Biochemist: The target is a DUF3617 family protein from Pseudomonadota: MLRSAVLAAGLCLISTAGYCADEKTSGAFVGEGIYSPTTGCKKLKDIESGKATPNIATYPLMLTQEGTRSWEGGCKFESIRETSANTFETKMQCSEGAEEYEETVTFTRLDADRIKVASDGEALVYERCKGLKGTVE

The starting nanobody, numbered sequentially along its chain, is: QVQLVESGGGLVQPGGSLRLSCAASRSLLGIERAGWYRQAPGKERESVASHYRGGITEYADSVKGRFTISRDNAKNTVYLQMNSLKPEDTAVYYCTTYDLMVETESWGQGTQVTVSS

Structure prediction before any mutation:
């Protein structure tokens, strides 16, 4: 029986040699596509089709493997730890203009098309947007 | 959920000034909108001022030019500077925030502002 050196949990490289050796953290658990809460997928489709011009009211919050993105802001994954099956506790590095801050966000994959996003004791289900051309940045 | 605590309300004479403060339990940098609503006796709650990410602000017509919303990110506090107060400004004032990531609106318990001779 091996005692995980995880013992070296610190090892992960999170703490060892250069430790978190992997400089970039990919949200592979998100999978392909763009996820958005509530009416976000429709907002994105409206922008792609030219029915809406991007601004604070029309631009949806988007979640992808790269992190989150909103009007004038976004967050990238800083660290990701799977705490139980399909549940990922993440630390995200966020920016808003010239200001930077950190968020702790928990993601739970519910199925192929849905991810529950939880922060600060609240939660919301994001759905994978279908039928998109992928042209909105 | 963001916890919000208002302070700074009180009794003031017409023409006077007050500054309301709203202390938030977390950083406001990730909050899409922070604002103030008020409710006068016998009236419906109405929006007074809003401050959005990126610095966009909005005011009710009845307070434009007299009220200024601002925030201090280092103190996680939202302010409402109220000048040239009128009896019609008498109300309970509520601080609110909207967290876009989880689409959750938070409210404080309110602070009373009374403008009276």
């Amino acid at each position: 029986m091996l005692r995980s050196a995880v013992l070296a949990a610190g090892l992960c490289l999170i703490s060892t040699a250069g430790y978190c050796a992997d400089e970039k953290t990919s949200g592979a658990f998100v999978g392909e596509g763009i996820y958005s809460p509530t009416t976000g997928c429709k907002k994105l489709k409206d922008i792609e089709s030219g029915k809406a011009t991007p601004n604070i009211a029309t631009y949806p919050l988007m979640l992808t493997q790269e992190g989150t993105r909103s009007w004038e802001g976004g967050c990238k994954f800083e660290s990701i730890r799977e705490t139980s099956a399909n549940t990922f506790e993440t630390k995200m590095q966020c920016s808003e203009g010239a200001e930077e801050y950190e968020e702790t966000v928990t993601f739970t994959r519910l199925d192929a098309d849905r991810i529950k996003v939880a922060s600060d004791g609240e939660a919301l289900v994001y759905e994978r947007c279908k039928g998109l051309k992928g042209t909105v940045e | 959920q963001v916890q919000l605590v208002e302070s700074g309300g009180g009794l003031v004479q017409p023409g006077g000034s007050l500054r309301l403060s709203c202390a938030a339990s977390r950083s406001l940098l990730g909050i899409e909108r922070a604002g103030w609503y008020r409710q006068a006796p016998g009236k419906e709650r109405e929006s007074v001022a809003s401050h959005y990410r990126g610095g966009i602000t909005e005011y009710a017509d009845s307070v434009k030019g007299r009220f200024t919303i601002s925030r201090d990110n280092a103190k996680n506090t939202v302010y409402l500077q109220m000048n040239s107060l009128k009896p019609e400004d008498t109300a309970v004032y509520y601080c609110t925030t909207y967290d876009l990531m989880v689409e959750t609106e938070s409210w404080g318990q309110g602070t009373q502002v009374t403008v009276s001779s």

Structural biologist: All the structures and changes in binding here are computed, and none is measured.

Biochemist: What happens with threonine in place of Leu29, in the binder's CDR1?

Structural biologist: Leu29 rests against the target's Glu99 and Tyr101. The swap is expected to hurt. Threonine keeps only the Tyr101 contact, probably because it is shorter, and the binder's framework Arg71 loses its salt bridge to the target's Glu96.

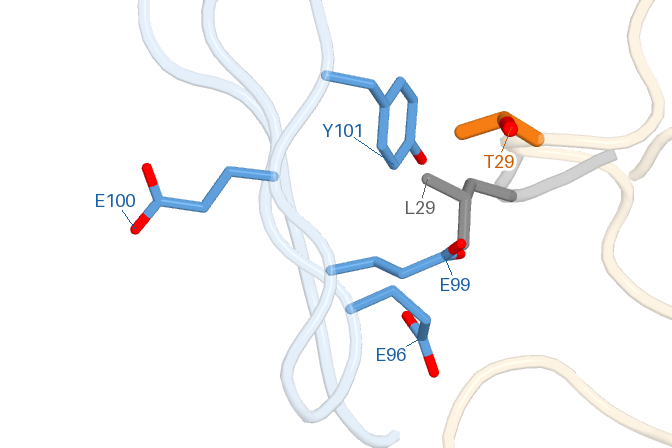
Threonine in place of Leu29 near the target's Glu99 and Tyr101, with the old side chain gray, the new one orange and target residues blue. These views use one predicted model apiece and draw its polar contacts as dashes; a bond that most other predictions lack is treated as absent in the text.

Biochemist: And tryptophan in place of Gly30, next door?

Structural biologist: Gly30 just grazes the target's Glu96 and Tyr101. This candidate scores far below the starting design. It has no reliable docked structure, so I can only infer that the large ring lacks room.

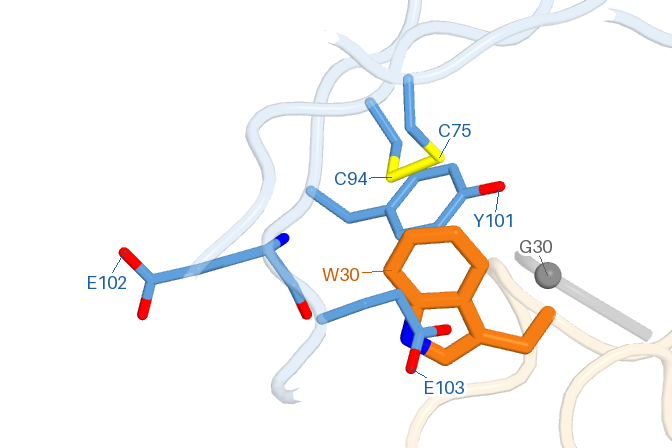
Tryptophan in place of Gly30, overlaid on the earlier pose, with the target's Tyr101 and Glu103.

Biochemist: How about threonine in place of Arg53 in CDR2, with tryptophan in place of Met101 in CDR3?

Structural biologist: Arg53 hydrogen-bonds to the target's Ser70 and leans on Glu96. Met101 nestles among the target's Leu61, Val105 and Val117, its backbone bonded to Tyr126. The predicted effect is strongly negative, and the binding arrangement becomes uncertain. Lost polar contacts or a crowded hydrophobic patch could each be responsible.

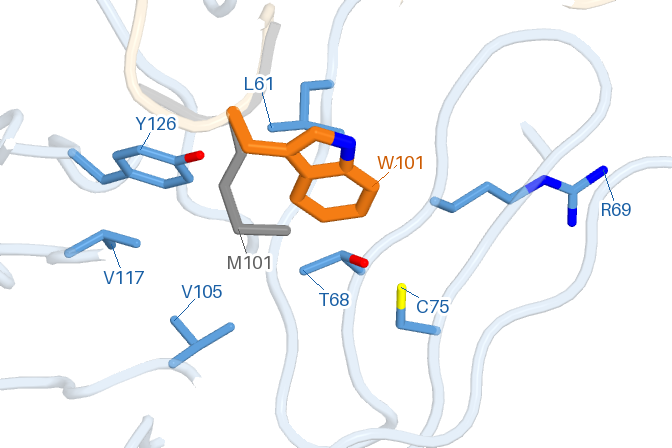
Tryptophan in place of Met101, overlaid on the earlier pose, with the target's Leu61, Val105, Val117 and Tyr126.

Biochemist: What about phenylalanine in place of Arg53, alone?

Structural biologist: That replaces the same contacts with the target's Ser70 and Glu96, and is predicted to diminish binding sharply. No dependable pose emerges. A nonpolar ring offers neither a hydrogen bond nor a positive charge, which likely suits this acidic surface poorly.

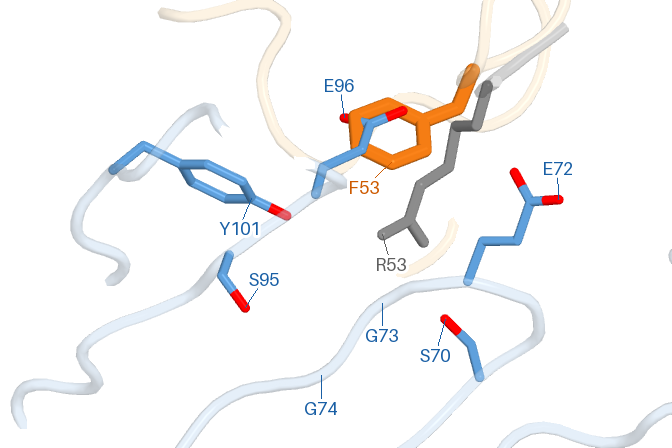
Phenylalanine in place of Arg53, overlaid on the earlier pose, with the target's Ser70, Glu96 and Tyr101.

Biochemist: Suppose CDR1 takes valine in place of Arg26 and tyrosine in place of Leu29?

Structural biologist: Arg26 forms salt bridges with the target's Glu103 and Asp120, while Leu29 touches its Glu99 and Tyr101. The pair is expected to hurt badly, leaving the nanobody's placement unresolved. Removing a charge or adding bulk might explain it, but the swaps cannot be separated.

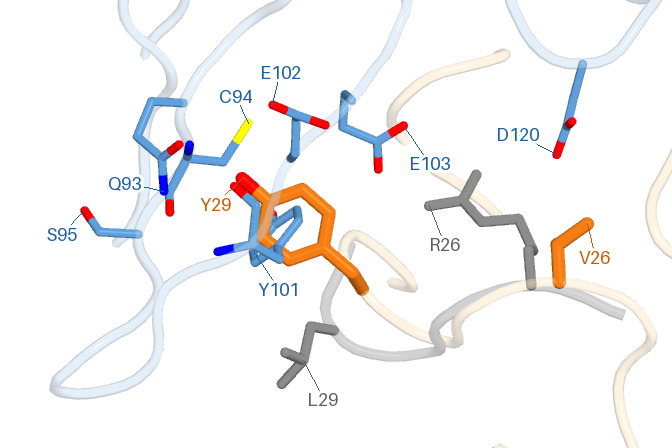
Valine in place of Arg26 and tyrosine in place of Leu29, overlaid on the earlier pose, with the target's Tyr101, Glu103 and Asp120.

Biochemist: What does arginine in place of Gly54 do in CDR2?

Structural biologist: Gly54 uses its backbone to hydrogen-bond with the target's Glu96. The candidate scores far below the starting design, with no trustworthy complex. Despite the nearby acids, this spot may need glycine's small size or backbone freedom more than a positive charge.

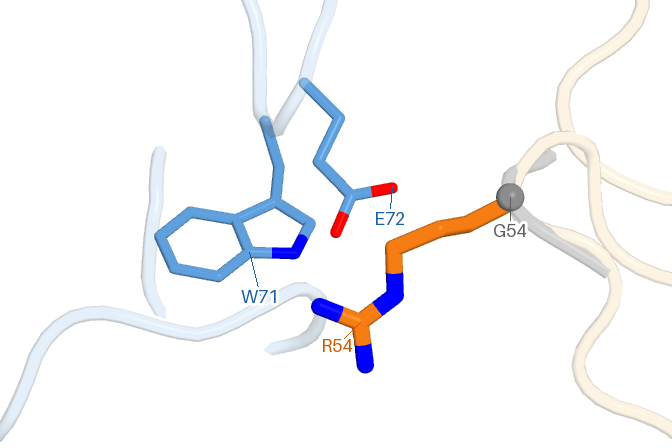
Arginine in place of Gly54, overlaid on the earlier pose, with the target's Trp71 and Glu72.

Biochemist: And phenylalanine in place of Leu100, in CDR3?

Structural biologist: Leu100 lies against Leu61 in a target loop. The predicted effect is negative. Phenylalanine only brushes the target's Leu61 and Tyr126, suggesting that a flat ring fits less well than a branched chain. The binder's Glu103 gains a hydrogen bond to the target's Thr38 backbone, but its Arg71 loses the salt bridge to Glu96.

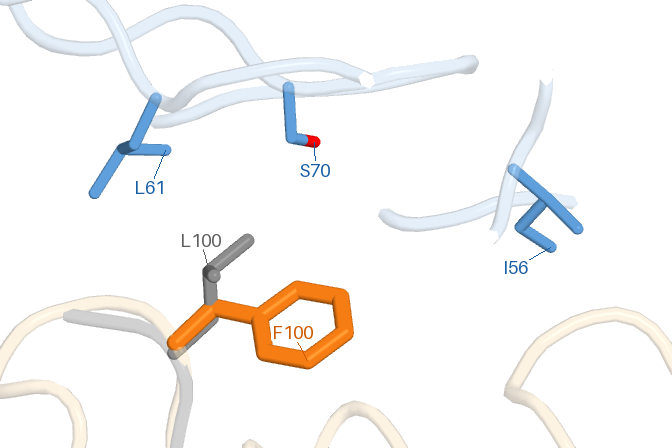
Phenylalanine in place of Leu100, with the target's Ile56, Leu61 and Ser70.

Biochemist: How does phenylalanine in place of both Tyr52 in CDR2 and Val102 in CDR3 fare?

Structural biologist: Tyr52 contacts the target's Ile56, and Val102 its Glu122. Together the swaps are predicted to boost binding, making this the current lead. Phe52 touches the target's Ile56 and Ala57, while Phe102 spreads over strand residues Val117, Ala118, Ser119, Glu122 and Ala123. The binder's Thr104 gains a hydrogen bond to Glu122, though its Arg26 loses its salt bridges. Broader packing plausibly explains the gain, but neither swap can take the credit alone.

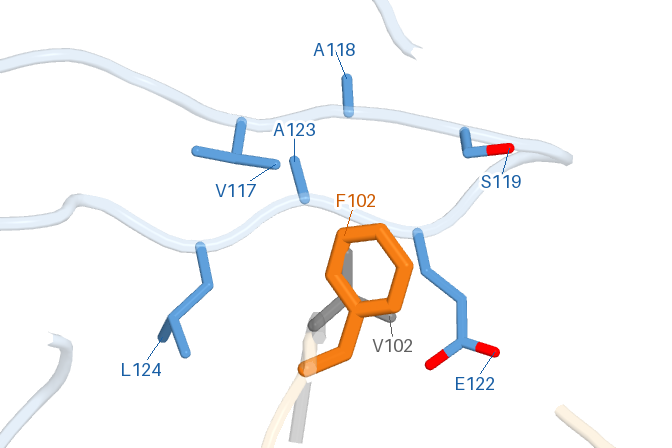
Phenylalanine in place of Val102, with the target's Val117 to Ser119 and Glu122 to Leu124.

Biochemist: On that lead, what about tyrosine in place of Glu32, in CDR1?

Structural biologist: Glu32 hardly reaches the target's Ile56. The swap is expected to help, and it joins the current lead. Tyrosine both presses against that isoleucine and hydrogen-bonds to its backbone, and shedding a negative charge probably suits this acidic target. The binder's Arg53 and Arg71 also gain salt bridges to the target's Glu96 and Glu99, respectively, although backbone bonds from the binder's Gln1 and Gly30 disappear.

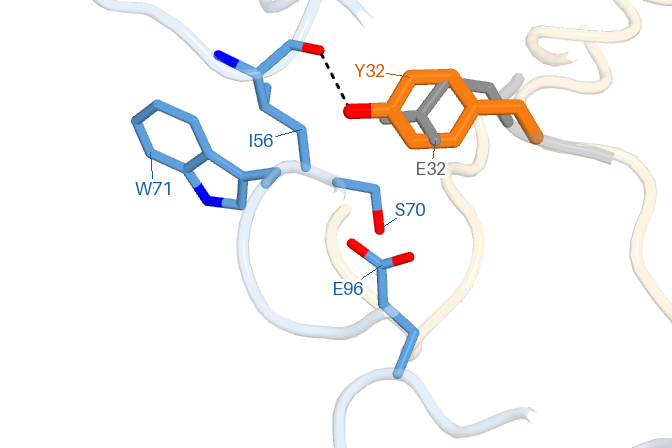
Tyrosine in place of Glu32, with the target's Ile56, Ser70, Trp71 and Glu96.

Biochemist: What comes of glutamate in place of Arg53?

Structural biologist: Arg53 now pairs with the target's Glu96 and hydrogen-bonds to Ser70 and Tyr101. Reversing its charge scores far below the current lead. The nanobody shifts, and Glu53 instead touches the target's Thr64 and forms a salt bridge with Arg69. Repulsion from Glu96 is a likely cause.

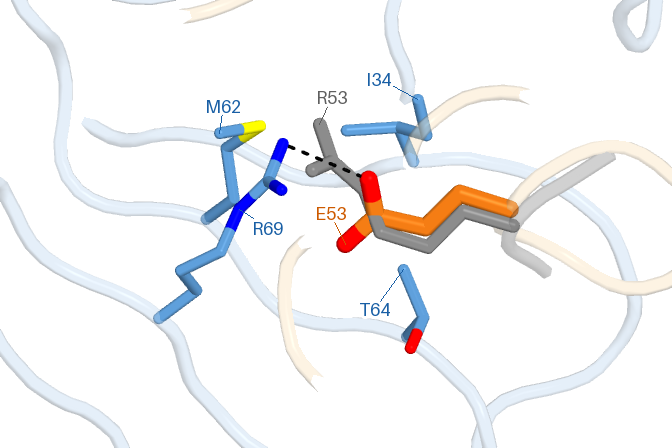
Glutamate in place of Arg53, with the earlier binder overlaid on this candidate's pose, near the target's Thr64 and Arg69.

Biochemist: And tryptophan in place of Phe102?

Structural biologist: Phe102 covers the target's strands around Val117 and Ala123. The swap is predicted to diminish binding greatly, and the docking becomes unreliable. Perhaps the larger ring system overfills the site.

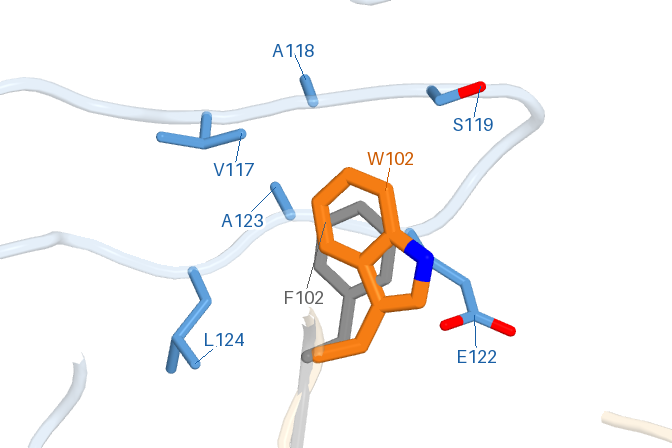
Tryptophan in place of Phe102, with the target's Val117, Ser119, Glu122 and Ala123.

Biochemist: How about tyrosine in place of Gly30 together with glycine in place of Arg53?

Structural biologist: Gly30 skims the target's Glu99 and Tyr101, while Arg53 engages Ser70, Glu96 and Tyr101. The predicted effect is heavily negative, with no settled pose. Either swap could be responsible, since bulk at binder position 30 and loss of Arg53 each score poorly alone.

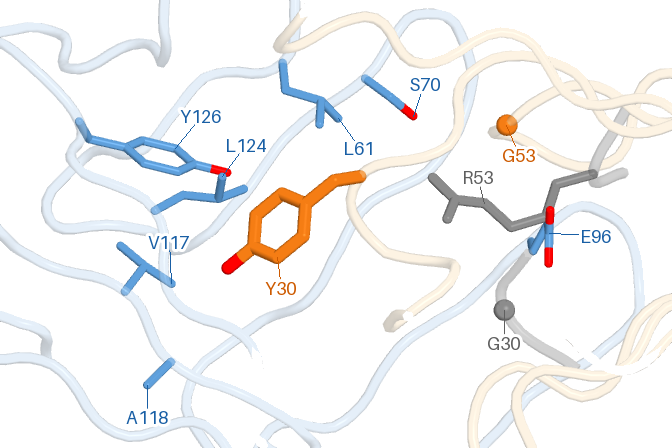
Tyrosine in place of Gly30 and glycine in place of Arg53, with the target's Leu61, Ser70 and Glu96.

Biochemist: What about arginine in place of the binder's Ile56, in CDR2?

Structural biologist: That residue touches the target's own Ile56. This candidate scores above the current lead and replaces it. Arginine keeps the contact and adds a salt bridge to Glu72 in a target loop. Its long hydrocarbon stem can apparently stand in for isoleucine while its tip reaches the acid, outweighing a lost hydrogen bond between the binder's Arg53 and the target's Ser70.

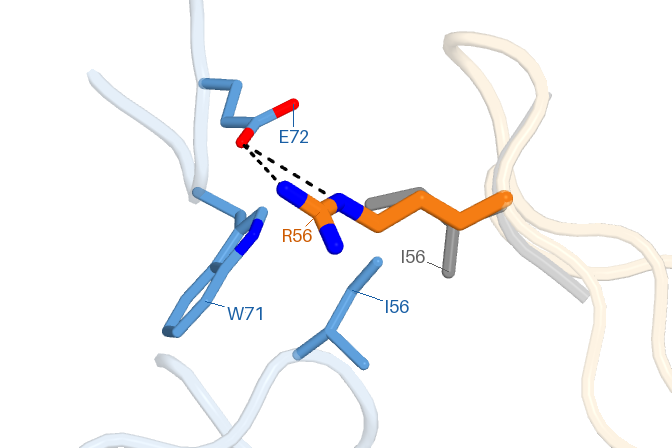
Arginine in place of the binder's Ile56, with the target's Ile56, Trp71 and Glu72.

Biochemist: And histidine in place of Phe102?

Structural biologist: Phe102 still lies across the target's strands at Val117 and Ala123. Histidine is expected to hurt severely, and no convincing arrangement is found. Its ring may be too polar here. Taken with tryptophan, this suggests that both size and hydrophobicity matter.

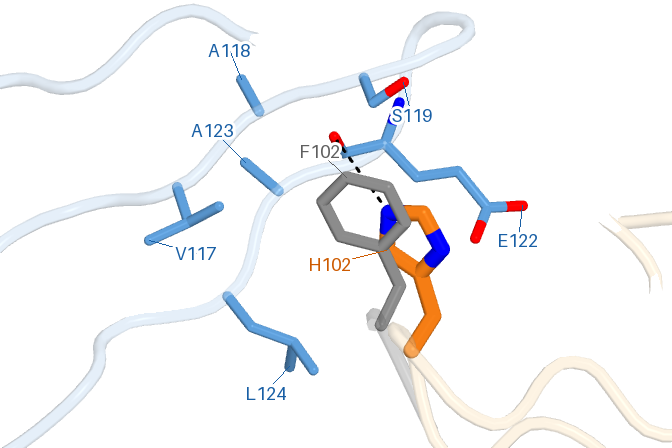
Histidine in place of Phe102, with the target's Val117, Ser119, Glu122 and Ala123.

Biochemist: What does lysine in place of Gly54 do?

Structural biologist: In the current lead, Gly54's backbone hydrogen-bonds to the target's Glu99. The swap is predicted to diminish binding substantially. Lysine touches the target's Glu72 and Gly97 and bonds to Glu72's backbone. Meanwhile, the binder's Phe52, Arg53 and Arg56 lose packing against the target's Ala57, Tyr101 and Ile56, respectively. As with arginine here, a long side chain seems to unsettle CDR2.

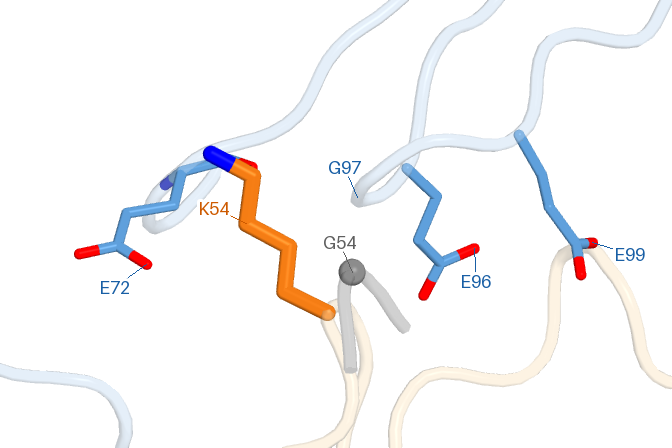
Lysine in place of Gly54, with the target's Glu72, Glu96, Gly97 and Glu99.

Biochemist: And proline in place of Arg26, with tyrosine in place of Leu28?

Structural biologist: Arg26 now only grazes the target's Asp120 and Glu122, and Leu28 has no consistent partner. The candidate scores far below the current lead, with its pose in doubt. Those sparse contacts don't explain the drop, though CDR1 might change shape.

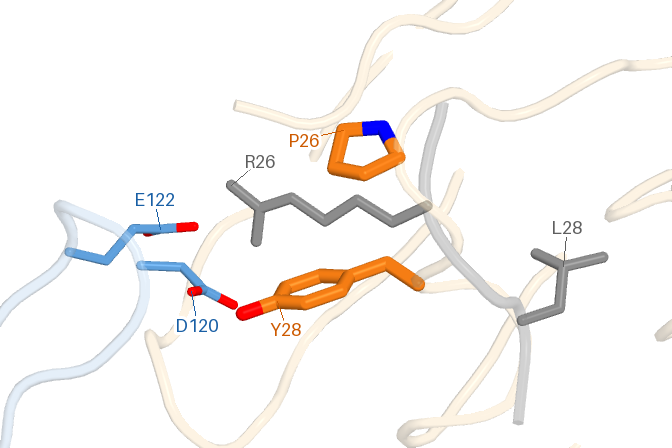
Proline in place of Arg26 and tyrosine in place of Leu28, overlaid on the earlier pose, with the target's Asp120 and Glu122.

Biochemist: Which design comes out best overall?

Structural biologist: The one with tyrosine in place of Glu32, phenylalanine in place of Tyr52 and Val102, and arginine in place of Ile56. It scores far above the start, with a confidently predicted interface: QVQLVESGGGLVQPGGSLRLSCAASRSLLGIYRAGWYRQAPGKERESVASHFRGGRTEYADSVKGRFTISRDNAKNTVYLQMNSLKPEDTAVYYCTTYDLMFETESWGQGTQVTVSS

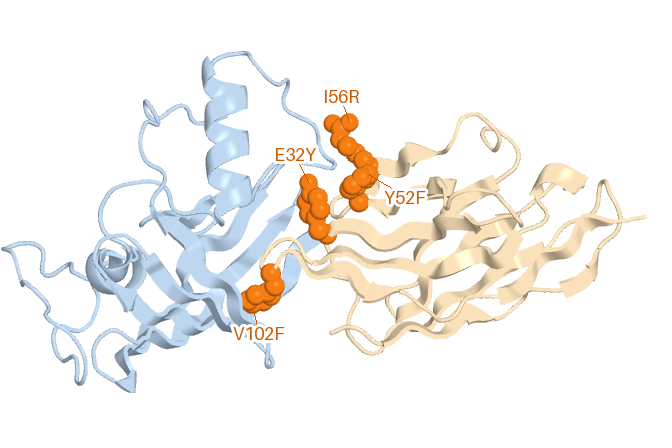
The final complex, with the target pale blue, the binder pale orange and the changed side chains as orange spheres.

Biochemist: So what does this target want from a binder?

Structural biologist: The predictions favor close hydrophobic packing alongside well-placed positive charges. In CDR3, Leu100 and Met101 cover the target's Leu61, with Met101 also reaching Val105 and Val117, and Phe102 lies across the strands beside them. Around the target's Ile56, the binder's Tyr32 supplies a ring and a hydrogen bond, with Phe52 packing nearby. The binder's Arg53, Arg56 and framework Arg71 pair with the target's Glu96, Glu72 and Glu99, respectively.

The predictions also favor keeping glycine at binder positions 30 and 54, and leucine over threonine at 29 and over phenylalanine at 100. They argue against replacing Arg53, putting tryptophan or histidine at 102, or adding a long basic side chain at 54 simply because acids are near.